# An antibody Fv against the helical face of a RelE/ParE toxin

An arginine projects from the middle of a helix in our target, a type II toxin-antitoxin system RelE/ParE family toxin from Ectothiorhodospiraceae, and reaches between the two chains of an antibody Fv. All structures and binding effects here come from computation, with nothing measured at the bench.

Target: MRYTPWKVRVVPLAEKEIRALPPDLQARYLRLVDVIQDHGPGVLGMPHARQVEGKIWELRLKGRDGIARALYVCAASREVVVLHAFVKKSQKTPRRAIDTARKRWEEYL

Starting Fv: VH: EVQLVESGGGLVQPGGSLRLSCAASGFTFSSYRMNWVRQAPGKGLEWVSWIGRSGLYTYYADSVKGRFTISRDNAKNSLSLQMNSLRDEDTAVYYCARELLDPEGFGMDVWGQGTTVTVSS VL: DIQMTQSPSSVSASVGDRVTITCRASQGISNDLAWYQQKPGKAPKFLIYAASILHSGVPSRFSGSGSGTDFTLTISSLQPEDFATYYCLQYLSSSWTFGGGTKVEIK

Co-folded model of the target and the binder:
């Protein structure tokens, strides 16, 4: 299982959000995406990933410059779709962030 | 056999330039992030730079930012470090290193034997 | 940058001794810490990542512990081949930082 290839797709708005992250958080994101591509999303757990609501999961990004989240869904055909990324101001993922990810997932479908 | 071989080191005057190369073999080069690490004579290790799998993302230590450029050619299985505006403090052995990804963490698991850069007037 | 302070700078020990090396980060780095071994004239060798996970092929006499700012590398029973300099590395930030090193010398 460790060599099962996965594809990571990033919706256009999430790509912009990721590129706007502080460098440390962007570097952490890129490393976790590489892990997903090599091993699949199922090998990630706390502290790196958790389920937040329904099909929506979060990558948990921590660096010198703070904390961020990248919300994603595991689609059929070994695909992860990254929907929303944001700098975290509180410990709990905001309802607005979850709603944004859900809306973008619906538009992706 | 998994192997990294550095080349391009030499003697250079302050303000000069050198290009280091690292040839990779025995593994799928394009699947790994790559690093440069240096060690001044009698001193400890200093991380210099890393580059993502595709070559689109690069990161540098503050001591070399603006002077050094990391790059890779995945078709040729090669990593490069362009070093400009060299200073005495850049004198070191330069290692290239492969970054192994693991779900629990990261590390540089394969290293070359190094190439020596000497900057002196 | 995140500064990494290792202590001691050197230690003399006999074969069979327990050796402990410490590394302190200037700010919290969770468990984003690796340990490397380097013998004279050789490239570094990867030992431990995530503060405590042994890399494949590393002898079980090596162990790592710690979280946050304070970390240790322990060699439970020093062997002749463990004569080397040991480095910690933080990889929390995009700019990775090694500690200054700890030289383990055979008494």
């Amino acid at each position: 299982m460790r060599y099962t290839p996965w594809k990571v797709r990033v919706v256009p708005l999430a790509e912009k959000e990721i590129r706007a992250l502080p460098p440390d958080l962007q570097a952490r994101y890129l490393r976790l995406v590489d892990v997903i591509q090599d091993h699949g999303p199922g090998v990630l757990g706390m502290p790196h990933a958790r389920q937040v609501e329904g099909k929506i999961w979060e990558l948990r990004l921590k660096g010198r410059d703070g904390i961020a989240r990248a919300l994603y869904v595991c689609a059929a055909s070994r695909e992860v779709v990254v929907l929303h990324a944001f700098v975290k101001k509180s410990q709990k993922t905001p309802r607005r962030a979850i709603d944004t990810a859900r809306k973008r997932w619906e538009e992706y479908l | 056999e998994v192997q990294l071989v550095e080349s391009g080191g030499g003697l250079v005057q302050p303000g000069g330039s050198l290009r280091l190369s690292c040839a990779a073999s025995g593994f799928t080069f394009s699947s790994y992030r790559m690093n440069w690490v240096r060690q001044a004579p009698g001193k400890g290790l200093e991380w210099v730079s890393w580059i993502g799998r595709s070559g689109l993302y690069t990161y540098y230590a503050d001591s070399v930012k603006g002077r050094f450029t990391i790059s890779r050619d995945n078709a040729k299985n090669s990593l490069s470090l362009q070093m400009n505006s060299l200073r005495d403090e850049d004198t070191a052995v330069y290692y290239c290193a492969r970054e192994l990804l693991d779900p629990e963490g990261f590390g540089m698991d394969v290293w070359g034997q190094g190439t020596t850069v000497t900057v002196s007037s | 940058d995140i500064q990494m302070t290792q202590s001691p700078s050197s230690v003399s020990a006999s074969v069979g001794d327990r050796v402990t090396i410490t590394c302190r980060a200037s700010q919290g780095i969770s468990n984003d810490l690796a340990w490397y071994q380097q013998k004279p004239g050789k490239a570094p060798k990867f030992l431990i990542y995530a503060a405590s996970i042994l890399h494949s092929g590393v002898p079980s006499r090596f162990s790592g512990s710690g979280s946050g700012t304070d970390f240790t590398l322990t060699i439970s029973s020093l062997q002749p081949e463990d004569f080397a300099t040991y480095y910690c590395l933080q990889y929390l930030s995009s700019s990775w930082t090694f500690g200054g090193g700890t030289k383990v010398e055979i008494k």

That arginine is Arg31. Along its helix lie Asp24 and Arg28 on one side, and Asp34 and Asp38 on the other, while a nearby loop presents Gly63 and Arg64. Target residues have no prefix, the binder's heavy and light chains are marked H: and L:, and numbering is sequential along each chain. Each trial is compared with the parent, the best design so far.

## The light chain and the aromatics around Arg31

Trial 1 makes L:Ser30→Asp in CDR-L1, where the serine has no lasting target contact. Predicted affinity falls steeply. The variant has no reliable bound arrangement, and the contacts do not explain why.

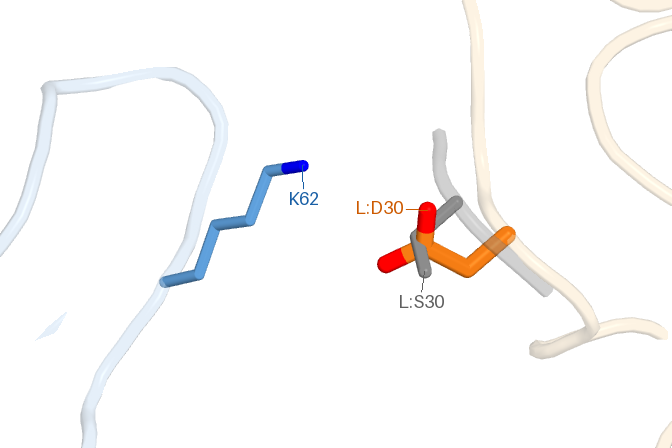
L:Ser30→Asp near Lys62, with the old side chain gray, the new one orange and the target blue. Dashes in these pictures mark polar contacts in a single prediction; the text counts only contacts that most of the models share.

Trial 2 combines L:Leu92→Ser/L:Trp96→Tyr in CDR-L3. The leucine rests on Gly63 and the tryptophan against Arg31. The result is a large predicted loss, and the complex cannot be placed with confidence. Both side chains shrink, which may remove needed packing, but their effects cannot be separated.

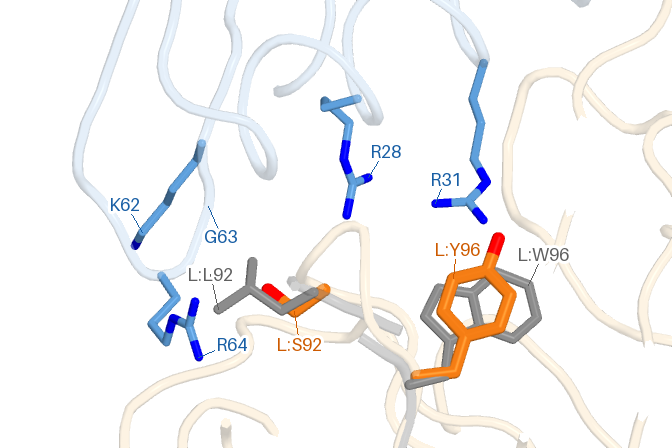
L:Leu92→Ser/L:Trp96→Tyr laid onto the parent's pose, with Arg28, Arg31, Gly63 and Arg64.

Trial 3 changes that neighbour of Arg31 alone, with L:Trp96→Thr. Computed binding goes down sharply, again without a dependable pose. Threonine probably cannot replace the broad face that an indole offers an arginine.

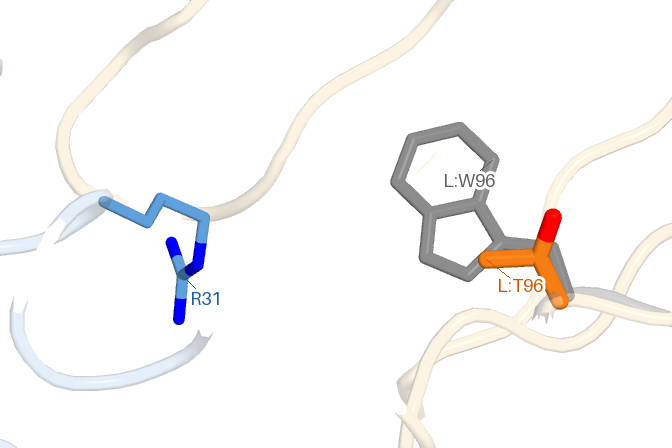
L:Trp96→Thr beside Arg31.

Trial 4 makes H:Phe106→Trp in CDR-H3, where the phenyl ring also lies against Arg31. The replacement is predicted to be very harmful. No trustworthy pose emerges, so it is only a guess that the larger ring fits poorly in this parent's surroundings.

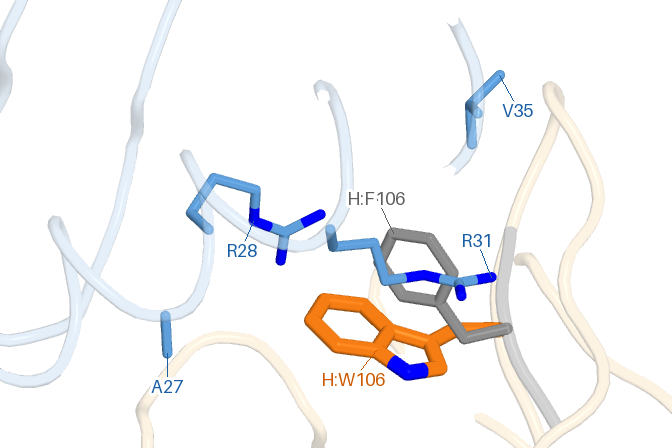
H:Phe106→Trp with Ala27, Arg28, Arg31 and Val35.

## CDR-H1 and CDR-H2 along the helix

Trial 5 is H:Arg33→Asn in CDR-H1. The old arginine forms a salt bridge with Asp34 and lies against the likewise positive Arg31. Predicted affinity rises greatly, and this variant becomes the parent. The asparagine hydrogen-bonds to Asp34, H:Trp50 reaches Leu30, and H:Tyr59 gains hydrogen bonds to Gln26 and the Ala27 backbone. Relieving repulsion with Arg31 is probably worth more than the lost salt bridge.

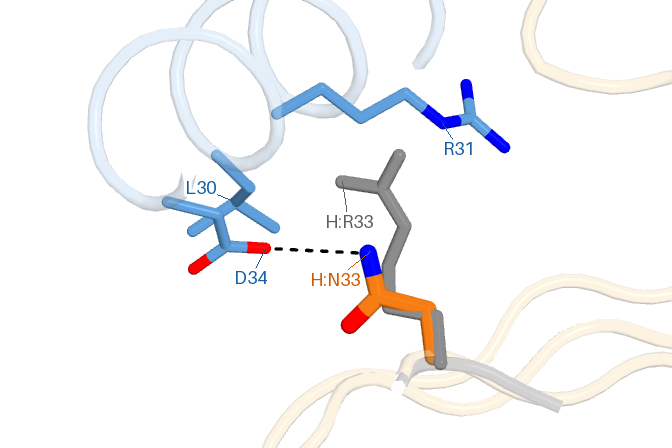
H:Arg33→Asn with Leu30, Arg31 and Asp34.

Trial 6 tries H:Tyr57→Leu in CDR-H2, whose tyrosine covers Gln26 and Leu30. A large predicted loss follows. Leucine keeps only Leu30, and the hydrogen bond from H:Tyr59 to Gln26 also goes, suggesting that the ring's reach supports this edge of the interface.

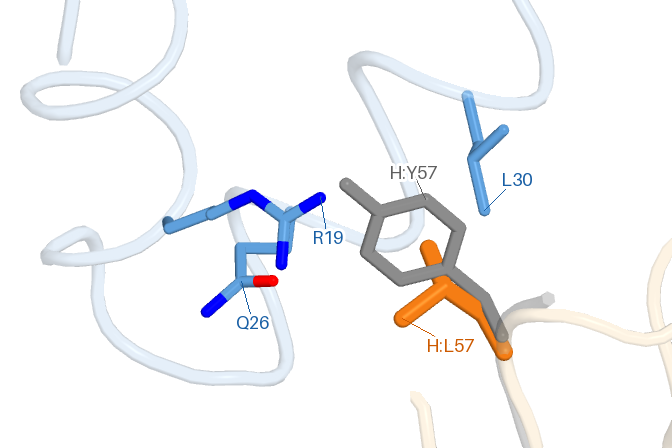
H:Tyr57→Leu with Arg19, Gln26 and Leu30.

Trial 7 makes H:Gly52→Arg in the same loop, at a glycine with no persistent target contact. Computed binding goes up, and the replacement is carried forward. The arginine lies along Leu30 and forms a salt bridge with Asp34. From here, a positive charge can apparently reach that aspartate without crowding Arg31.

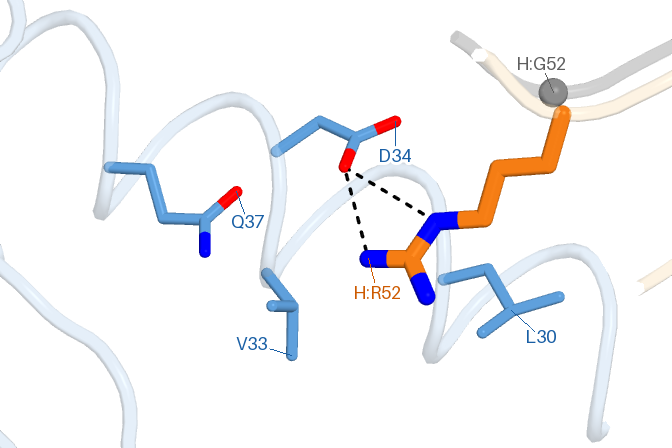
H:Gly52→Arg with Leu30, Val33, Asp34 and Gln37.

Trial 8 moves next door with H:Arg53→Tyr. This arginine pairs with Asp34 and Asp38 and hydrogen-bonds to Gln37. Predicted affinity falls. Tyrosine touches Arg2 and Asp34 and retains the Gln37 bond, so the missing salt bridges are the likely cost.

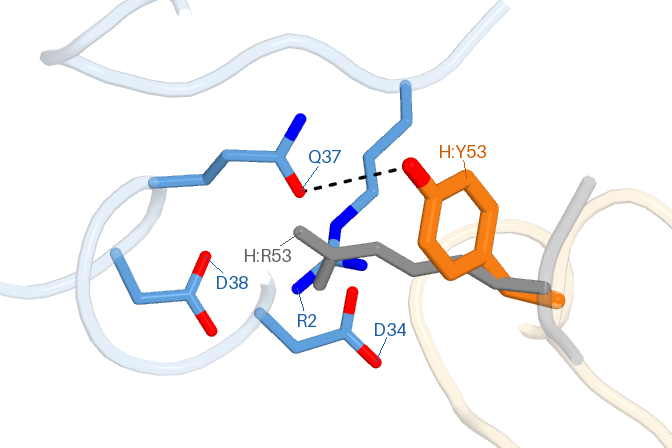
H:Arg53→Tyr with Arg2, Asp34, Gln37 and Asp38.

## The edges of the site

Trial 9 pairs L:Ser93→His/L:Ser94→Tyr in CDR-L3. The first serine only grazes Asp24 and Arg64; the second touches Pro23 and holds Asp24 through both backbone and side chain. Together the replacements are predicted to be harmful. Histidine adds hydrogen bonds to Asp24 and the Arg64 backbone, but position 94 loses its side-chain bond to Asp24, and H:Trp50 leaves Arg31. The bulkier pair may shift the Fv at the expense of existing contacts.

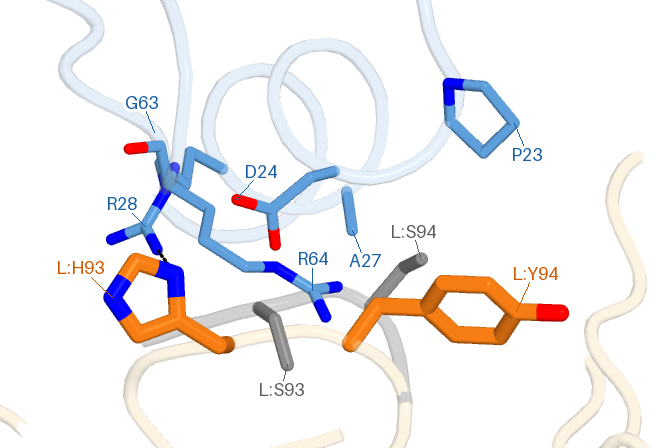
L:Ser93→His/L:Ser94→Tyr with Pro23, Asp24, Gly63 and Arg64.

Trial 10 is H:Thr28→Val, at a CDR-H1 position with no regular partner on the target. Computed binding is essentially unchanged, and the parent stays. Valine finds no partner either, which probably explains the indifference, although H:Trp50 loses touch with Leu30.

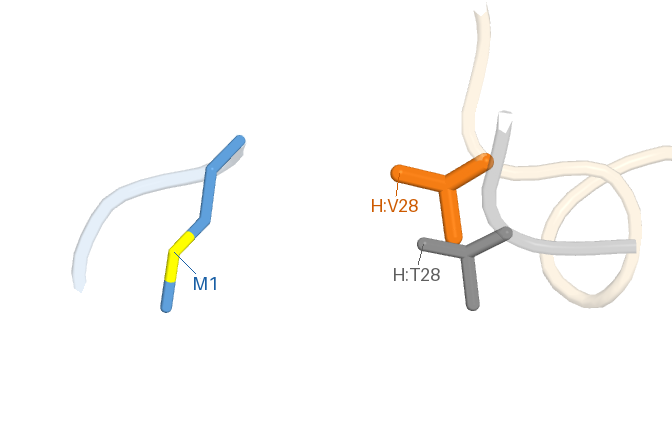
H:Thr28→Val with the target's Met1.

## The central helix and the loops around it

Trial 11 joins H:Arg52→Tyr/L:Trp96→Tyr, changing the arginine that meets Leu30 and Asp34 and the indole beside Arg31. Predicted affinity falls a long way. H:Tyr52 keeps Leu30 and hydrogen-bonds to Asp34, while L:Tyr96 touches and hydrogen-bonds to Arg31. These bonds seem poor compensation for a salt bridge and a broad ring, though either replacement could dominate.

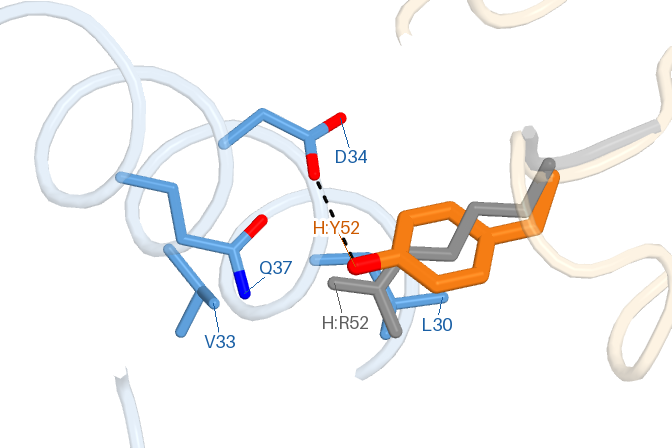
H:Arg52→Tyr with Leu30, Val33, Asp34 and Gln37.

Trial 12 makes H:Pro103→Met in CDR-H3, where proline nestles against Val35, His39 and Val43. Computed binding goes down. Methionine retains only Val43, and H:Glu99 gives up its salt bridge with Arg31 and sits near the like-charged Asp34. Proline's rigidity may hold the loop in register.

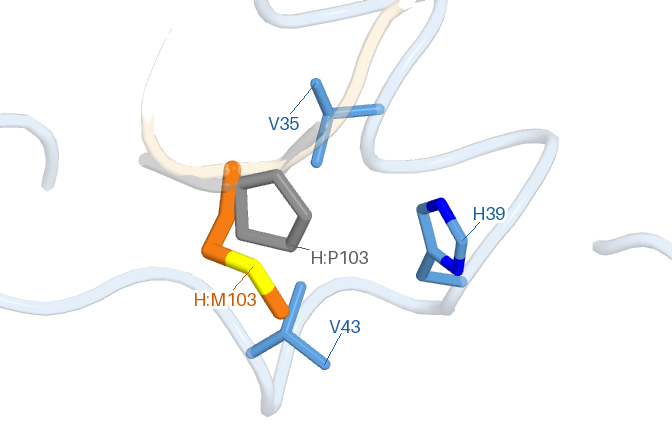
H:Pro103→Met with Val35, His39 and Val43.

Trial 13 tests H:Phe106→Tyr/L:Ser94→Asn, at the ring against Arg31 and the serine bonded to Asp24. This brings a predicted loss. Tyrosine still meets Arg31, but H:Trp50 and H:Glu99 disengage from it, and asparagine bonds to the Asp24 backbone in place of serine's hydrogen bonds. Either disturbance could be responsible.

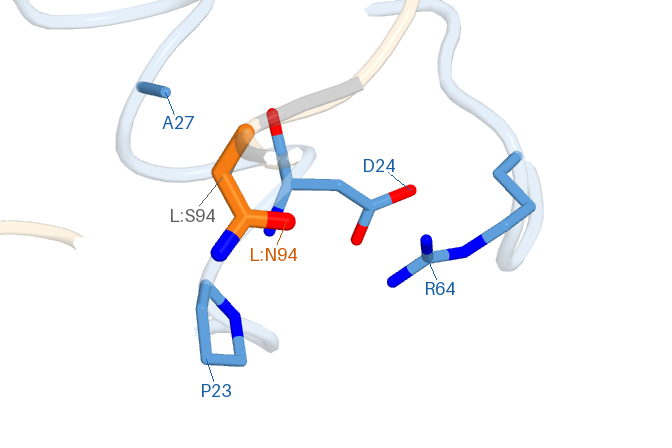
L:Ser94→Asn with Pro23, Asp24, Ala27 and Arg64.

Trial 14 introduces H:Tyr59→Arg/H:Phe106→Arg. The tyrosine engages Pro23, Gln26 and Ala27, and the phenylalanine flanks Arg31. The pair is predicted to be strongly harmful. H:Arg59 keeps only Ala27. H:Arg106 bonds to the Arg31 backbone but brings positive charge beside it, and the H:Glu99 salt bridge disappears. Repulsion like that inferred for H:Arg33 may compound the lost tyrosine contacts.

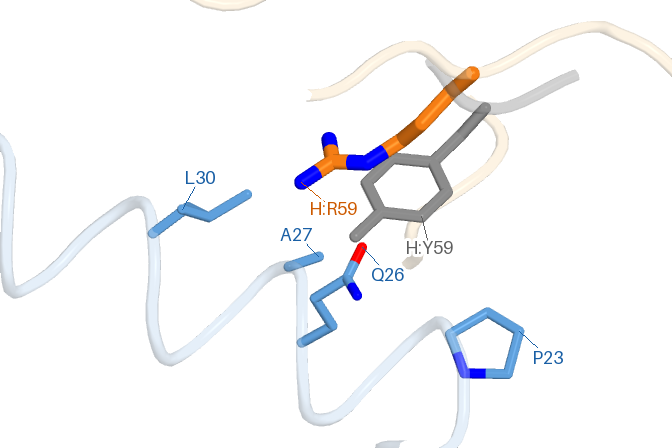
H:Tyr59→Arg with Pro23, Gln26, Ala27 and Leu30.

Trial 15 makes H:Glu99→Met/L:Tyr91→Arg. The glutamate is the charge partner of Arg31, while the tyrosine just brushes Arg28. Computed binding goes down steeply, leaving no credible pose to inspect. Removing an acid and adding a base near these target arginines plausibly spoils the charge balance.

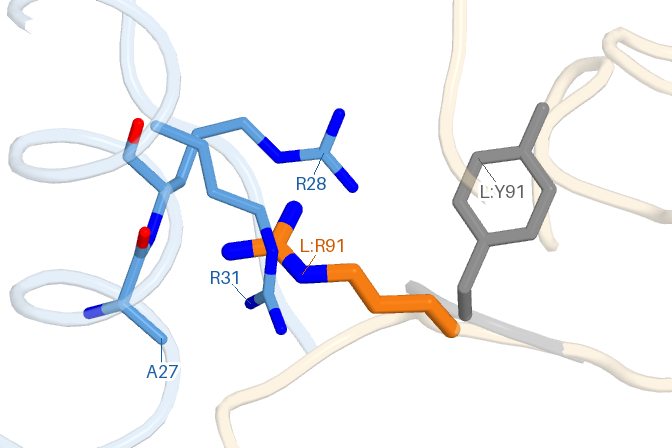
L:Tyr91→Arg laid onto the parent's pose, with Ala27, Arg28 and Arg31.

Trial 16 is L:Leu92→Asn, at the leucine resting on Gly63. Predicted affinity falls. Asparagine leaves Gly63 and merely skims Arg28, while H:Trp50 and H:Leu101 lose contact with Arg31. A nonpolar side chain seems to seat this loop better, consistent with trial 2.

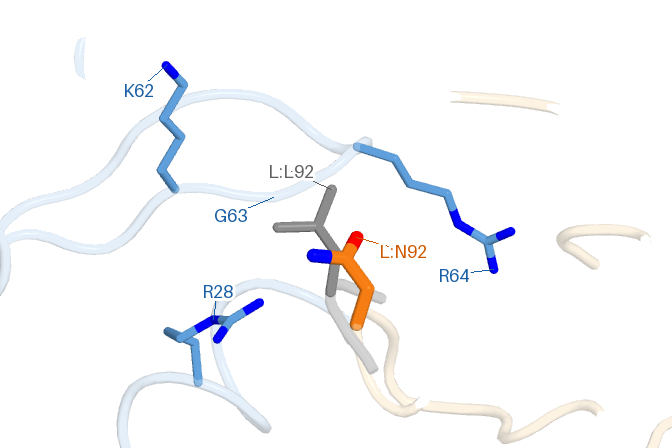
L:Leu92→Asn with Arg28, Lys62, Gly63 and Arg64.

Trial 17 combines H:Asp102→Thr/H:Phe106→Trp in CDR-H3. The aspartate lightly touches Val35 and His39, and the phenylalanine lies against Arg31. There is a predicted gain, and the variant becomes the parent. Threonine only grazes Val35, whereas tryptophan spreads across Arg28, Arg31 and Leu32. That wider contact may help, but the same tryptophan gives a large predicted loss in trial 4. Its effect may depend on H:Thr102, H:Asn33 or H:Arg52, and neither new replacement can take the credit alone.

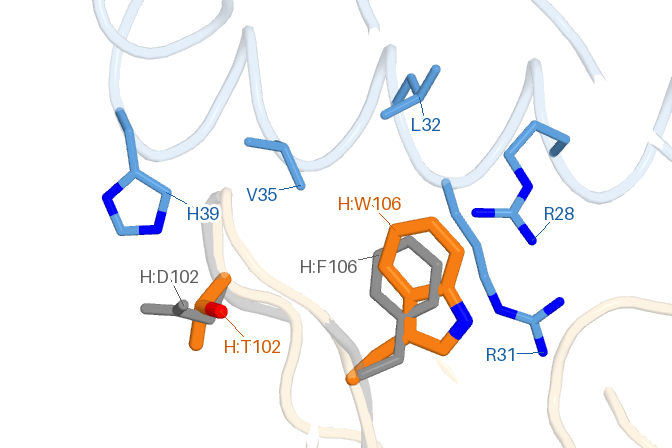
H:Asp102→Thr/H:Phe106→Trp with Arg28, Arg31, Leu32, Val35 and His39.

## The interface as a whole

The best design is that of trial 17, carrying H:Arg33→Asn/H:Gly52→Arg/H:Asp102→Thr/H:Phe106→Trp with an unchanged light chain. Its interface is confidently modelled, and its predicted affinity is far above that of the start.

Final Fv: VH: EVQLVESGGGLVQPGGSLRLSCAASGFTFSSYNMNWVRQAPGKGLEWVSWIRRSGLYTYYADSVKGRFTISRDNAKNSLSLQMNSLRDEDTAVYYCARELLTPEGWGMDVWGQGTTVTVSS VL: DIQMTQSPSSVSASVGDRVTITCRASQGISNDLAWYQQKPGKAPKFLIYAASILHSGVPSRFSGSGSGTDFTLTISSLQPEDFATYYCLQYLSSSWTFGGGTKVEIK

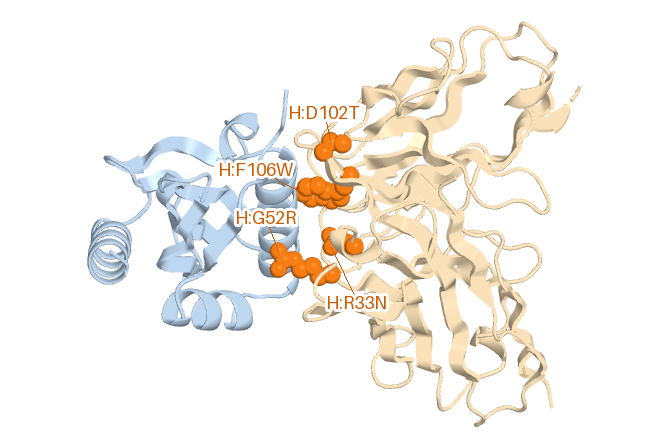
The whole final complex, with the target pale blue, the binder pale orange and side chains that differ from the start as orange spheres.

The predictions favor surrounding Arg31 with aromatic faces, from H:Trp50, L:Trp96 and heavy-chain position 106, with H:Glu99 supplying the opposite charge. The preferred ring size at 106 appears to depend on its surroundings. Positive charge is favored at H:Arg52 and H:Arg53, facing the acidic patch of Asp34 and Asp38, while neutral H:Asn33 suits the position closer to Arg31.

Around this core, they favor keeping H:Tyr57 and H:Tyr59 along the helix, rigid H:Pro103 against Val35 and Val43, nonpolar L:Leu92 on Gly63, and small, polar L:Ser94 at Asp24, although H:Tyr59, H:Glu99 and L:Ser94 are varied only in pairs. They argue against positive charge beside Arg31, smaller replacements for the contacting aromatics, aspartate in place of L:Ser30, and extra hydrogen bonds gained at the cost of the packing around Arg31.